# Designing a minibinder against acyl-CoA dehydrogenase

The target is acyl-CoA dehydrogenase from Enterobacterales.

Target sequence: MKNTTALLALILTATSASATEYTRPNASLILTPDGHNMAFSINSSYGETTGVCNMEGVAQTVPPMSGQKGRWVWSDNNSQCVAVISEIRSGLVEITTKGCDGYCGLSAAGSMDGRYHQ

Starting binder: SEPARIAAKIIALVDKIKNGMKKYIRKLKRYVIETRNEVLSEFKKGKKTPESNRFKLFLEGVIIDLELLEAQ

Predicted structure:
């Protein structure tokens, strides 16, 4: 019975989370499940003549409000910035931010907020 | 005129409802902010956990929702 050092068969299975892209005029949101949380990436503007917003992080799952299928919230440790990600229904996500203008060029502030469609 | 009197009563009732809703939203927002501040006080005492951090983030989301409702 000498099998303590001879059994080294490792079967590695990798599961990858699928990213989902949601859009609105001049903006994109990418959501990628991250364990119990949600990684996000927002890129937005008001159009060709404005600066841009770029913000990303890992939002924590929180209880959804009535009428929502899901909700995630992210807080920036270095500022007062809070981002709220709310799935209203399949294919429809709403973004609301507070205190996040530091992620935006001057003319792009506010362009992250709104309803994004798959 | 009778139509004018009815219109004035309707407008007054709508305004009364709107004012009552705003008072309720402000009271609820104050409660949620106070609760969030209590959680942050516990963080300063070194009592932060993954669960309490999620609760703090939930409260931040509710505050934002109430601010949007109040601004209507």
């Amino acid at each position: 019975m000498k099998n303590t050092t001879a059994l080294l068969a490792l079967i590695l299975t990798a599961t990858s989370a699928s990213a989902t892209e949601y859009t609105r005029p001049n903006a994109s949101l990418i959501l990628t499940p991250d364990g119990h949380n949600m990684a996000f990436s927002i890129n937005s503007s008001y159009g060709e003549t404005t600066g841009v917003c770029n913000m990303e992080g890992v939002a924590q799952t929180v209880p959804p409000m009535s009428g929502q299928k899901g909700r995630w919230v992210w807080s920036d440790n270095n500022s007062q910035c809070v981002a709220v990600i709310s799935e209203i229904r399949s294919g429809l996500v709403e973004i609301t931010t507070k205190g996040c203008d530091g992620y935006c060029g001057l003319s792009a502030a506010g362009s992250m907020d709104g309803r994004y469609h798959q | 005129s009778e139509p004018a009197r009815i219109a004035a009563k309707i407008i007054a009732l709508v305004d009364k409802i709107k004012n009552g809703m705003k008072k309720y939203i402000r009271k609820l927002k104050r409660y949620v902010i106070e609760t969030r501040n209590e959680v942050l006080s516990e963080f300063k005492k070194g009592k932060k956990t993954p669960e309490s951090n999620r609760f703090k983030l939930f409260l931040e989301g509710v505050i934002i929702d109430l601010e949007l409702l109040e601004a209507q």

Every structure and binding effect described here is computed rather than measured.

## 1. Arg54 to Ser

What happens when the binder's Arg54, on helix 3, shrinks to serine?

Result: The modelled interaction gets weaker, so the starting design remains the parent. Arginine rests against Gln60 on a target strand, whereas serine only grazes it and the target's Val62. A new hydrogen bond from binder Asn53 to Gln60 apparently cannot make up for the lost packing.

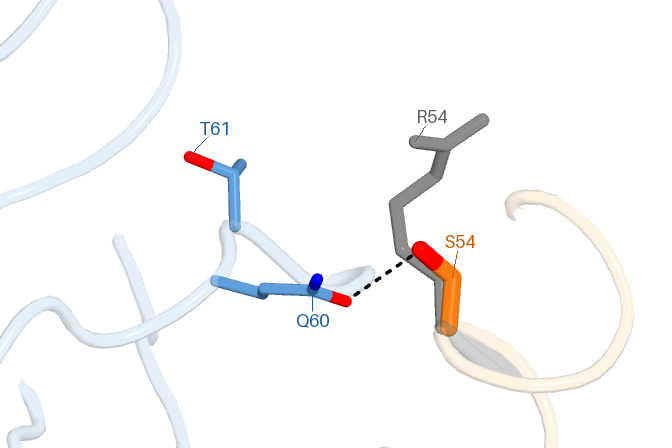
Arg54 to Ser, with the old side chain gray, the new one orange, and target Gln60 and Thr61 blue. In every panel, a dashed line is a polar contact in that particular model; the text goes by what most predictions agree on, which may be fewer bonds.

## 2. Asn53 to Gln

Next door, does it matter if the binder's Asn53 lengthens to glutamine?

Result: The candidate is about level by the score and is not kept. Asparagine brushes target Gln60; glutamine also reaches target Ser75, but both contacts are marginal. Added packing between binder Glu67 and target Lys98 brings no evident benefit.

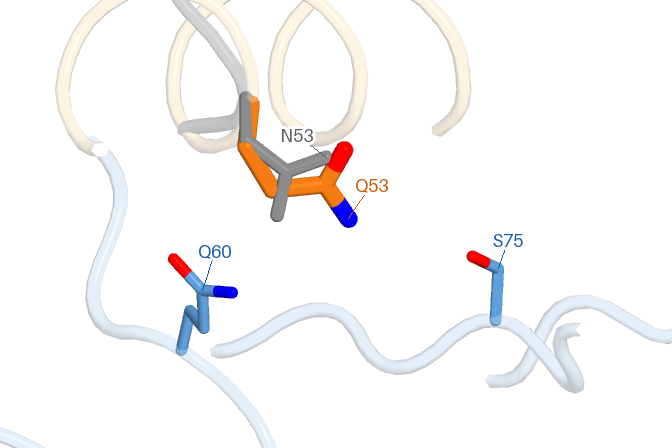
Asn53 to Gln beside target Gln60 and Ser75.

## 3. Tyr24 to Asn

On binder helix 2, what follows from exchanging the aromatic Tyr24 for a small, polar asparagine?

Result: This is a better predicted binder and becomes the parent. Neither residue holds a steady contact with the target. Instead, binder helix 1 now engages a target loop: Ile11 and Val14 settle against its Met65, and Asp15 hydrogen-bonds to its Ser66. The substitution may act indirectly, by changing how the helices sit.

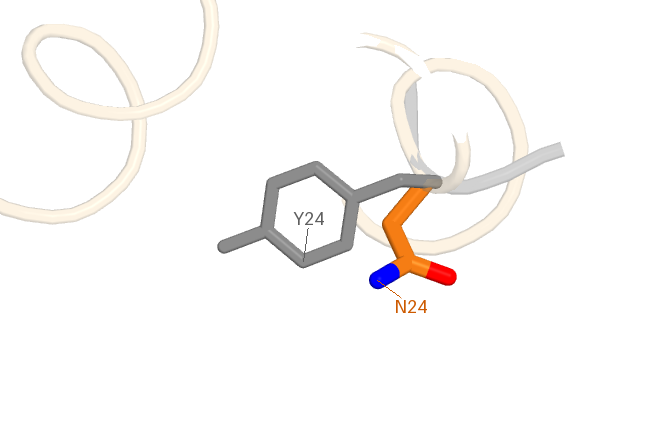
Tyr24 to Asn, with no target residue near enough to draw.

## 4. Ile64 to Gln

How does the design respond to glutamine in place of Ile64 on helix 3?

Result: The candidate is far inferior by the score and is discarded. Isoleucine lies against Val82, Thr96 and Lys98 on the target's strands; with glutamine, the binder cannot be placed reliably. A polar amide probably suits this greasy patch poorly.

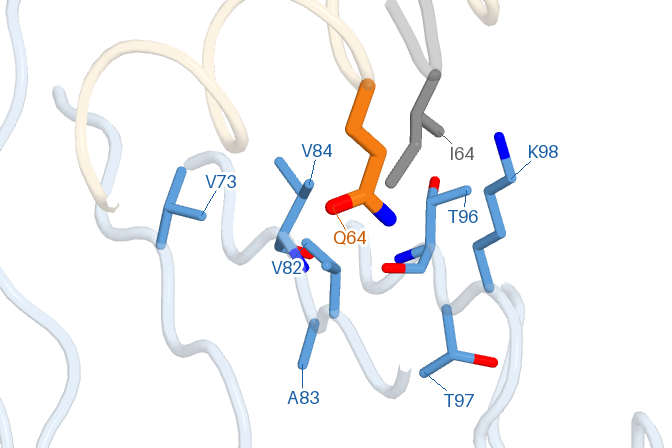
Ile64 to Gln, overlaid on the parent's pose, among target residues including Val82, Val84, Thr96 and Lys98.

## 5. Ile11 to Leu

What if the binder's Ile11, on helix 1, becomes its isomer leucine?

Result: Predicted binding is essentially unchanged, and isoleucine stays. Both side chains meet target Met65, suggesting that the exact branching matters little. Binder Lys18 also gains a hydrogen bond to the backbone of target Ser66, without a clear payoff.

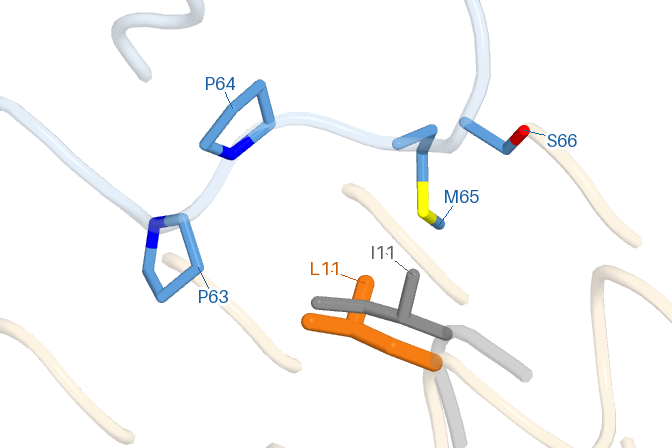
Ile11 to Leu beside target Pro63, Pro64, Met65 and Ser66.

## 6. Asp65 to Asn

Asparagine has aspartate's shape without its charge. What does it do in place of the binder's Asp65 on helix 3?

Result: The modelled interaction gets much weaker, and the parent stands. Aspartate forms a salt bridge with target Arg71, while the candidate has no dependable docking arrangement. Since size hardly changes, the lost charge is the likely cause.

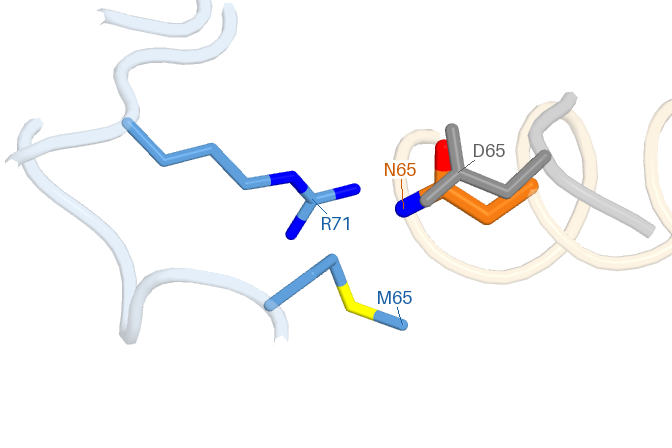
Asp65 to Asn near target Met65 and Arg71.

## 7. Gly61 to Tyr

One helical turn away, what comes of replacing the binder's Gly61 with tyrosine?

Result: This is a far poorer predicted binder and is dropped. Glycine's backbone hydrogen-bonds to target Arg71, and with tyrosine no convincing complex emerges. The helix presumably approaches too closely here to leave room for a ring.

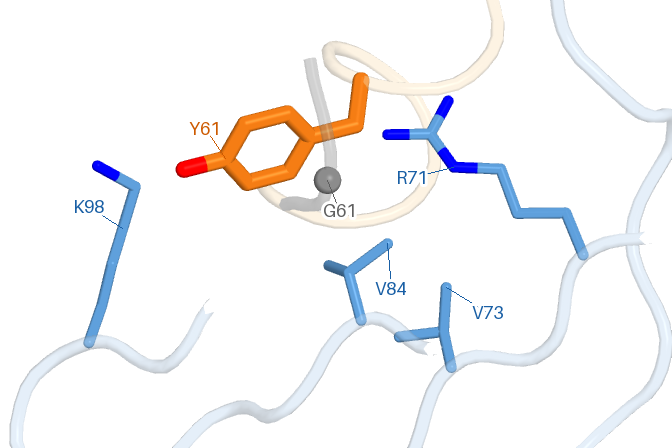
Gly61 to Tyr with target Arg71, Val73, Val84 and Lys98.

## 8. Ile11 to Lys

Back on binder helix 1, how does a charged lysine fare in place of Ile11?

Result: The candidate is inferior by the score and is set aside. Lysine loses isoleucine's contact with target Met65, and binder Val14 and Asp15 also let go of the loop. Given that leucine is tolerated, this position seems to need a hydrophobic side chain.

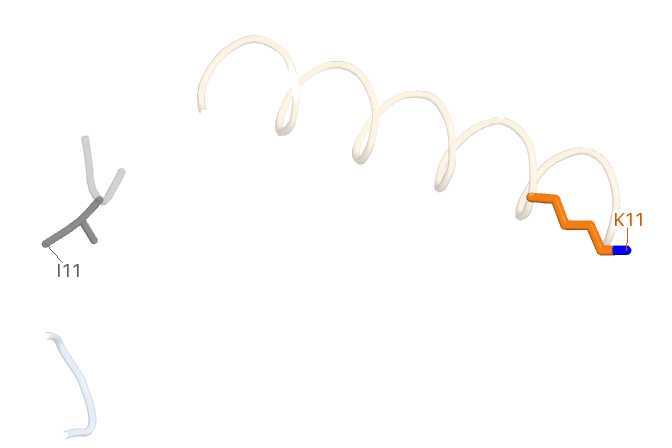
Ile11 to Lys, with the parent overlaid on the new pose and no target residue near enough to draw.

## 9. Ile64 to Val

What is the effect of trimming the binder's Ile64 by one carbon, to valine?

Result: The modelled interaction holds about steady, and the parent is retained. Valine keeps the contacts with target Val82, Thr96 and Lys98 and adds Val84. Binder Glu60 gains a hydrogen bond to target Ser75, and binder Glu67 leans on Lys98. Set beside glutamine, this suggests that nonpolar character matters more here than exact size.

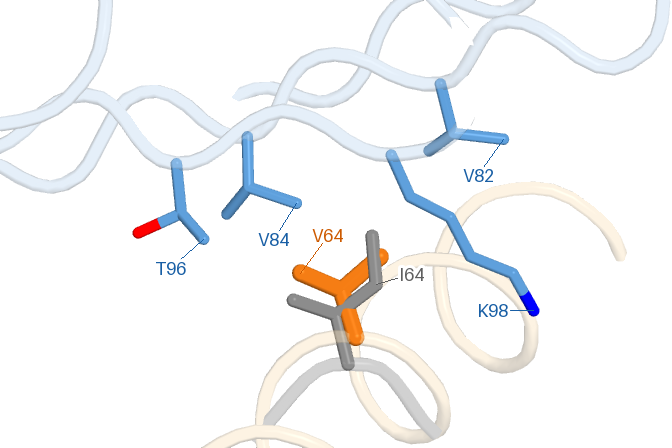
Ile64 to Val with target Val82, Val84, Thr96 and Lys98.

## 10. Asp15 to Arg

Suppose the binder's Asp15, on helix 1, reverses its charge by becoming arginine. What then?

Result: The candidate is a poorer predicted binder, so aspartate stays. Aspartate touches and hydrogen-bonds to target Ser66, but arginine finds no lasting partner, and binder Ile11 and Val14 lose target Met65. The short hydrogen-bond acceptor may help hold helix 1 against the loop.

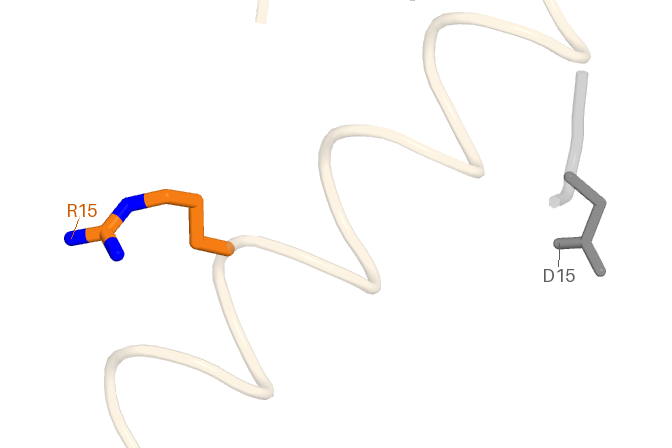
Asp15 to Arg, with the parent overlaid on the new pose and no target residue within drawing range.

## 11. Val14 to Glu

What does a negatively charged glutamate do in place of the neighbouring binder residue, Val14?

Result: The two designs are comparable by the score, and the substitution is not adopted. Like valine, glutamate lies against target Met65, perhaps using its methylene groups while its charge faces water. Binder Lys18 picks up a hydrogen bond to the backbone of target Ser66.

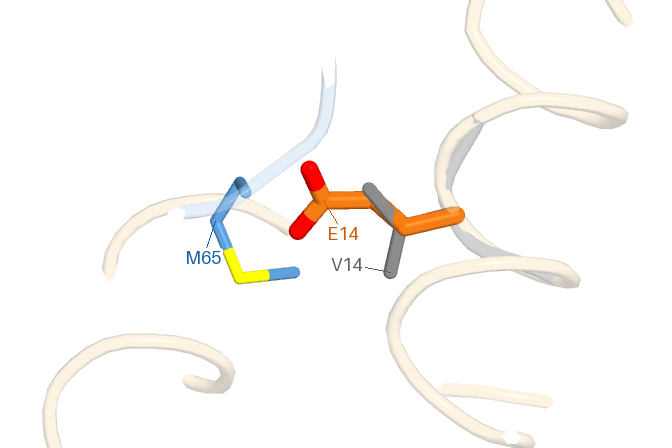
Val14 to Glu beside target Met65.

## 12. Glu67 to Asp

On helix 3, does shortening the binder's Glu67 to aspartate make a difference?

Result: Predicted binding hardly moves, and glutamate remains. Either acid forms a salt bridge with target Lys98, whose flexible side chain can probably accommodate both lengths.

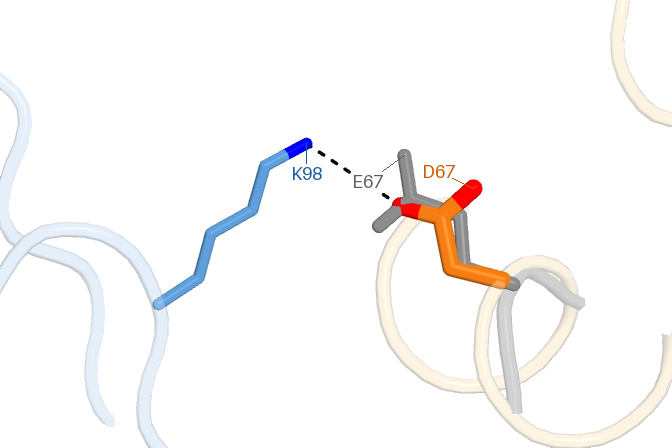
Glu67 to Asp beside target Lys98.

## 13. Asn53 to Gln

How does Asn53 to Gln fare in a parent that carries Asn24?

Result: The candidate is superior by the score and becomes the parent. Glutamine, like asparagine, only skims target Gln60. Binder Glu67 gains packing against target Lys98, but it did so in candidate 2 as well, so the contacts do not explain the gain. A substitution's value may depend on the surrounding sequence.

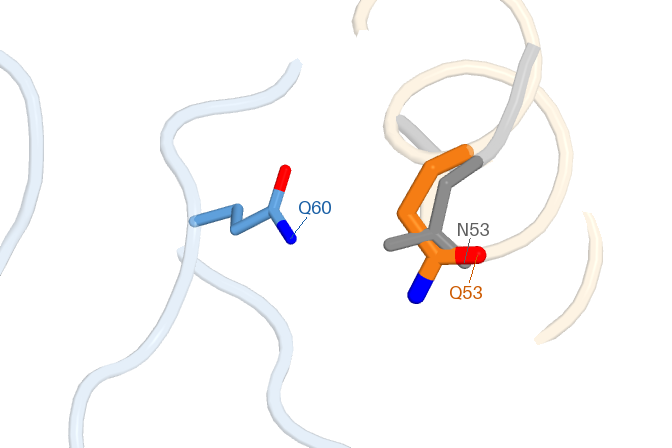
Asn53 to Gln beside target Gln60.

## 14. Asp65 to Trp

What happens when a large aromatic tryptophan takes the place of the binder's Asp65?

Result: The modelled interaction gets far weaker, and the candidate is rejected. Tryptophan cannot form aspartate's salt bridge with target Arg71, and the binder's placement becomes uncertain. Bulk may contribute, but loss of charge is what this substitution shares with asparagine.

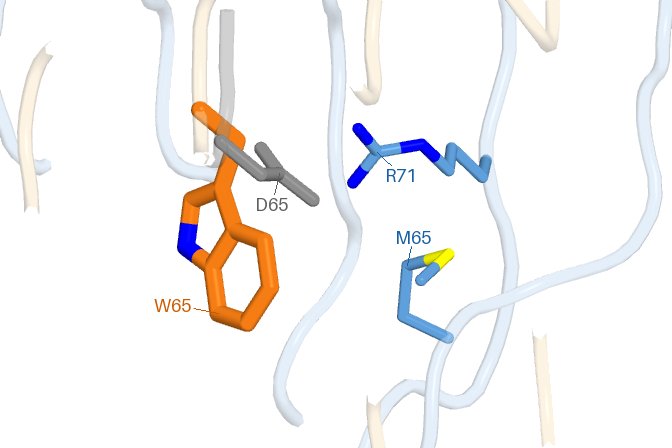
Asp65 to Trp, overlaid on the parent's pose, near target Met65 and Arg71.

## 15. Val14 to Phe

And what of an aromatic ring on binder helix 1, with phenylalanine replacing Val14?

Result: The modelled interaction gets stronger, and the substitution is carried forward. Phenylalanine keeps valine's contact with target Met65, although binder Phe58 loses its own. Aromatic rings pair well with methionine, so the ring plausibly offers a better surface than valine or glutamate does.

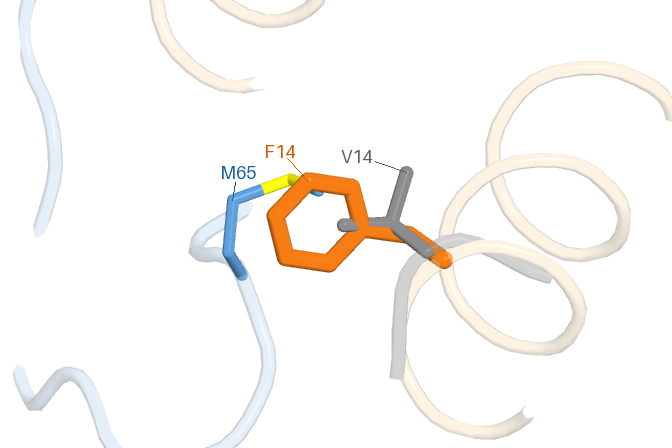
Val14 to Phe beside target Met65.

## 16. Lys56 to Arg

On helix 3, what changes if the binder's Lys56 becomes arginine, keeping its positive charge?

Result: The candidate roughly ties with the parent by the score and is not kept. Both residues make only glancing contact with target Ser75, which may be why the choice matters little. Binder Arg54 shifts from target Gln60 to Thr61.

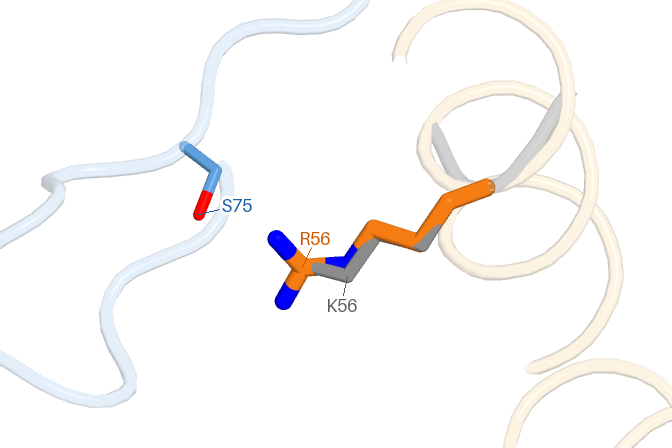
Lys56 to Arg beside target Ser75.

## The final design and what the target wants

The best design combines Tyr24 to Asn, Asn53 to Gln and Val14 to Phe. It is a far better predicted binder than the start, and its interface is modelled with confidence.

Final sequence: SEPARIAAKIIALFDKIKNGMKKNIRKLKRYVIETRNEVLSEFKKGKKTPESQRFKLFLEGVIIDLELLEAQ

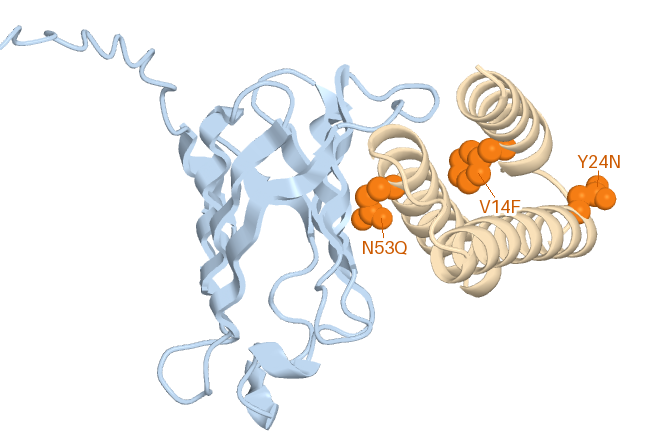
The whole final complex, with the target pale blue, the binder pale orange, and the changed side chains Phe14, Asn24 and Gln53 as orange spheres.

The predictions favor a binder whose helix 3 lies close along the target's strands. At its centre, they favor glycine at 61 and a negative charge at 65, both facing target Arg71, and isoleucine or valine at 64 against target Val82, Thr96 and Lys98. Either acid at 67 pairs with Lys98, and arginine is preferred to serine at 54, beside target Gln60. Binder Leu57, Phe58, Glu60 and Val62 add packing, though no substitution tests them.

The target's loop at Met65 and Ser66 offers a second site, met by binder helix 1. Here the predictions favor isoleucine or leucine at 11, phenylalanine at 14 and aspartate at 15. Binder Asn24 and Gln53 also help in the models, despite little or no direct contact.

The largest predicted penalties come from putting a bulky ring at binder position 61, placing a polar amide at 64 or removing the charge at 65. Long, positively charged side chains at 11 or 15 are also best avoided, since in the models they cost helix 1 its hold on the loop.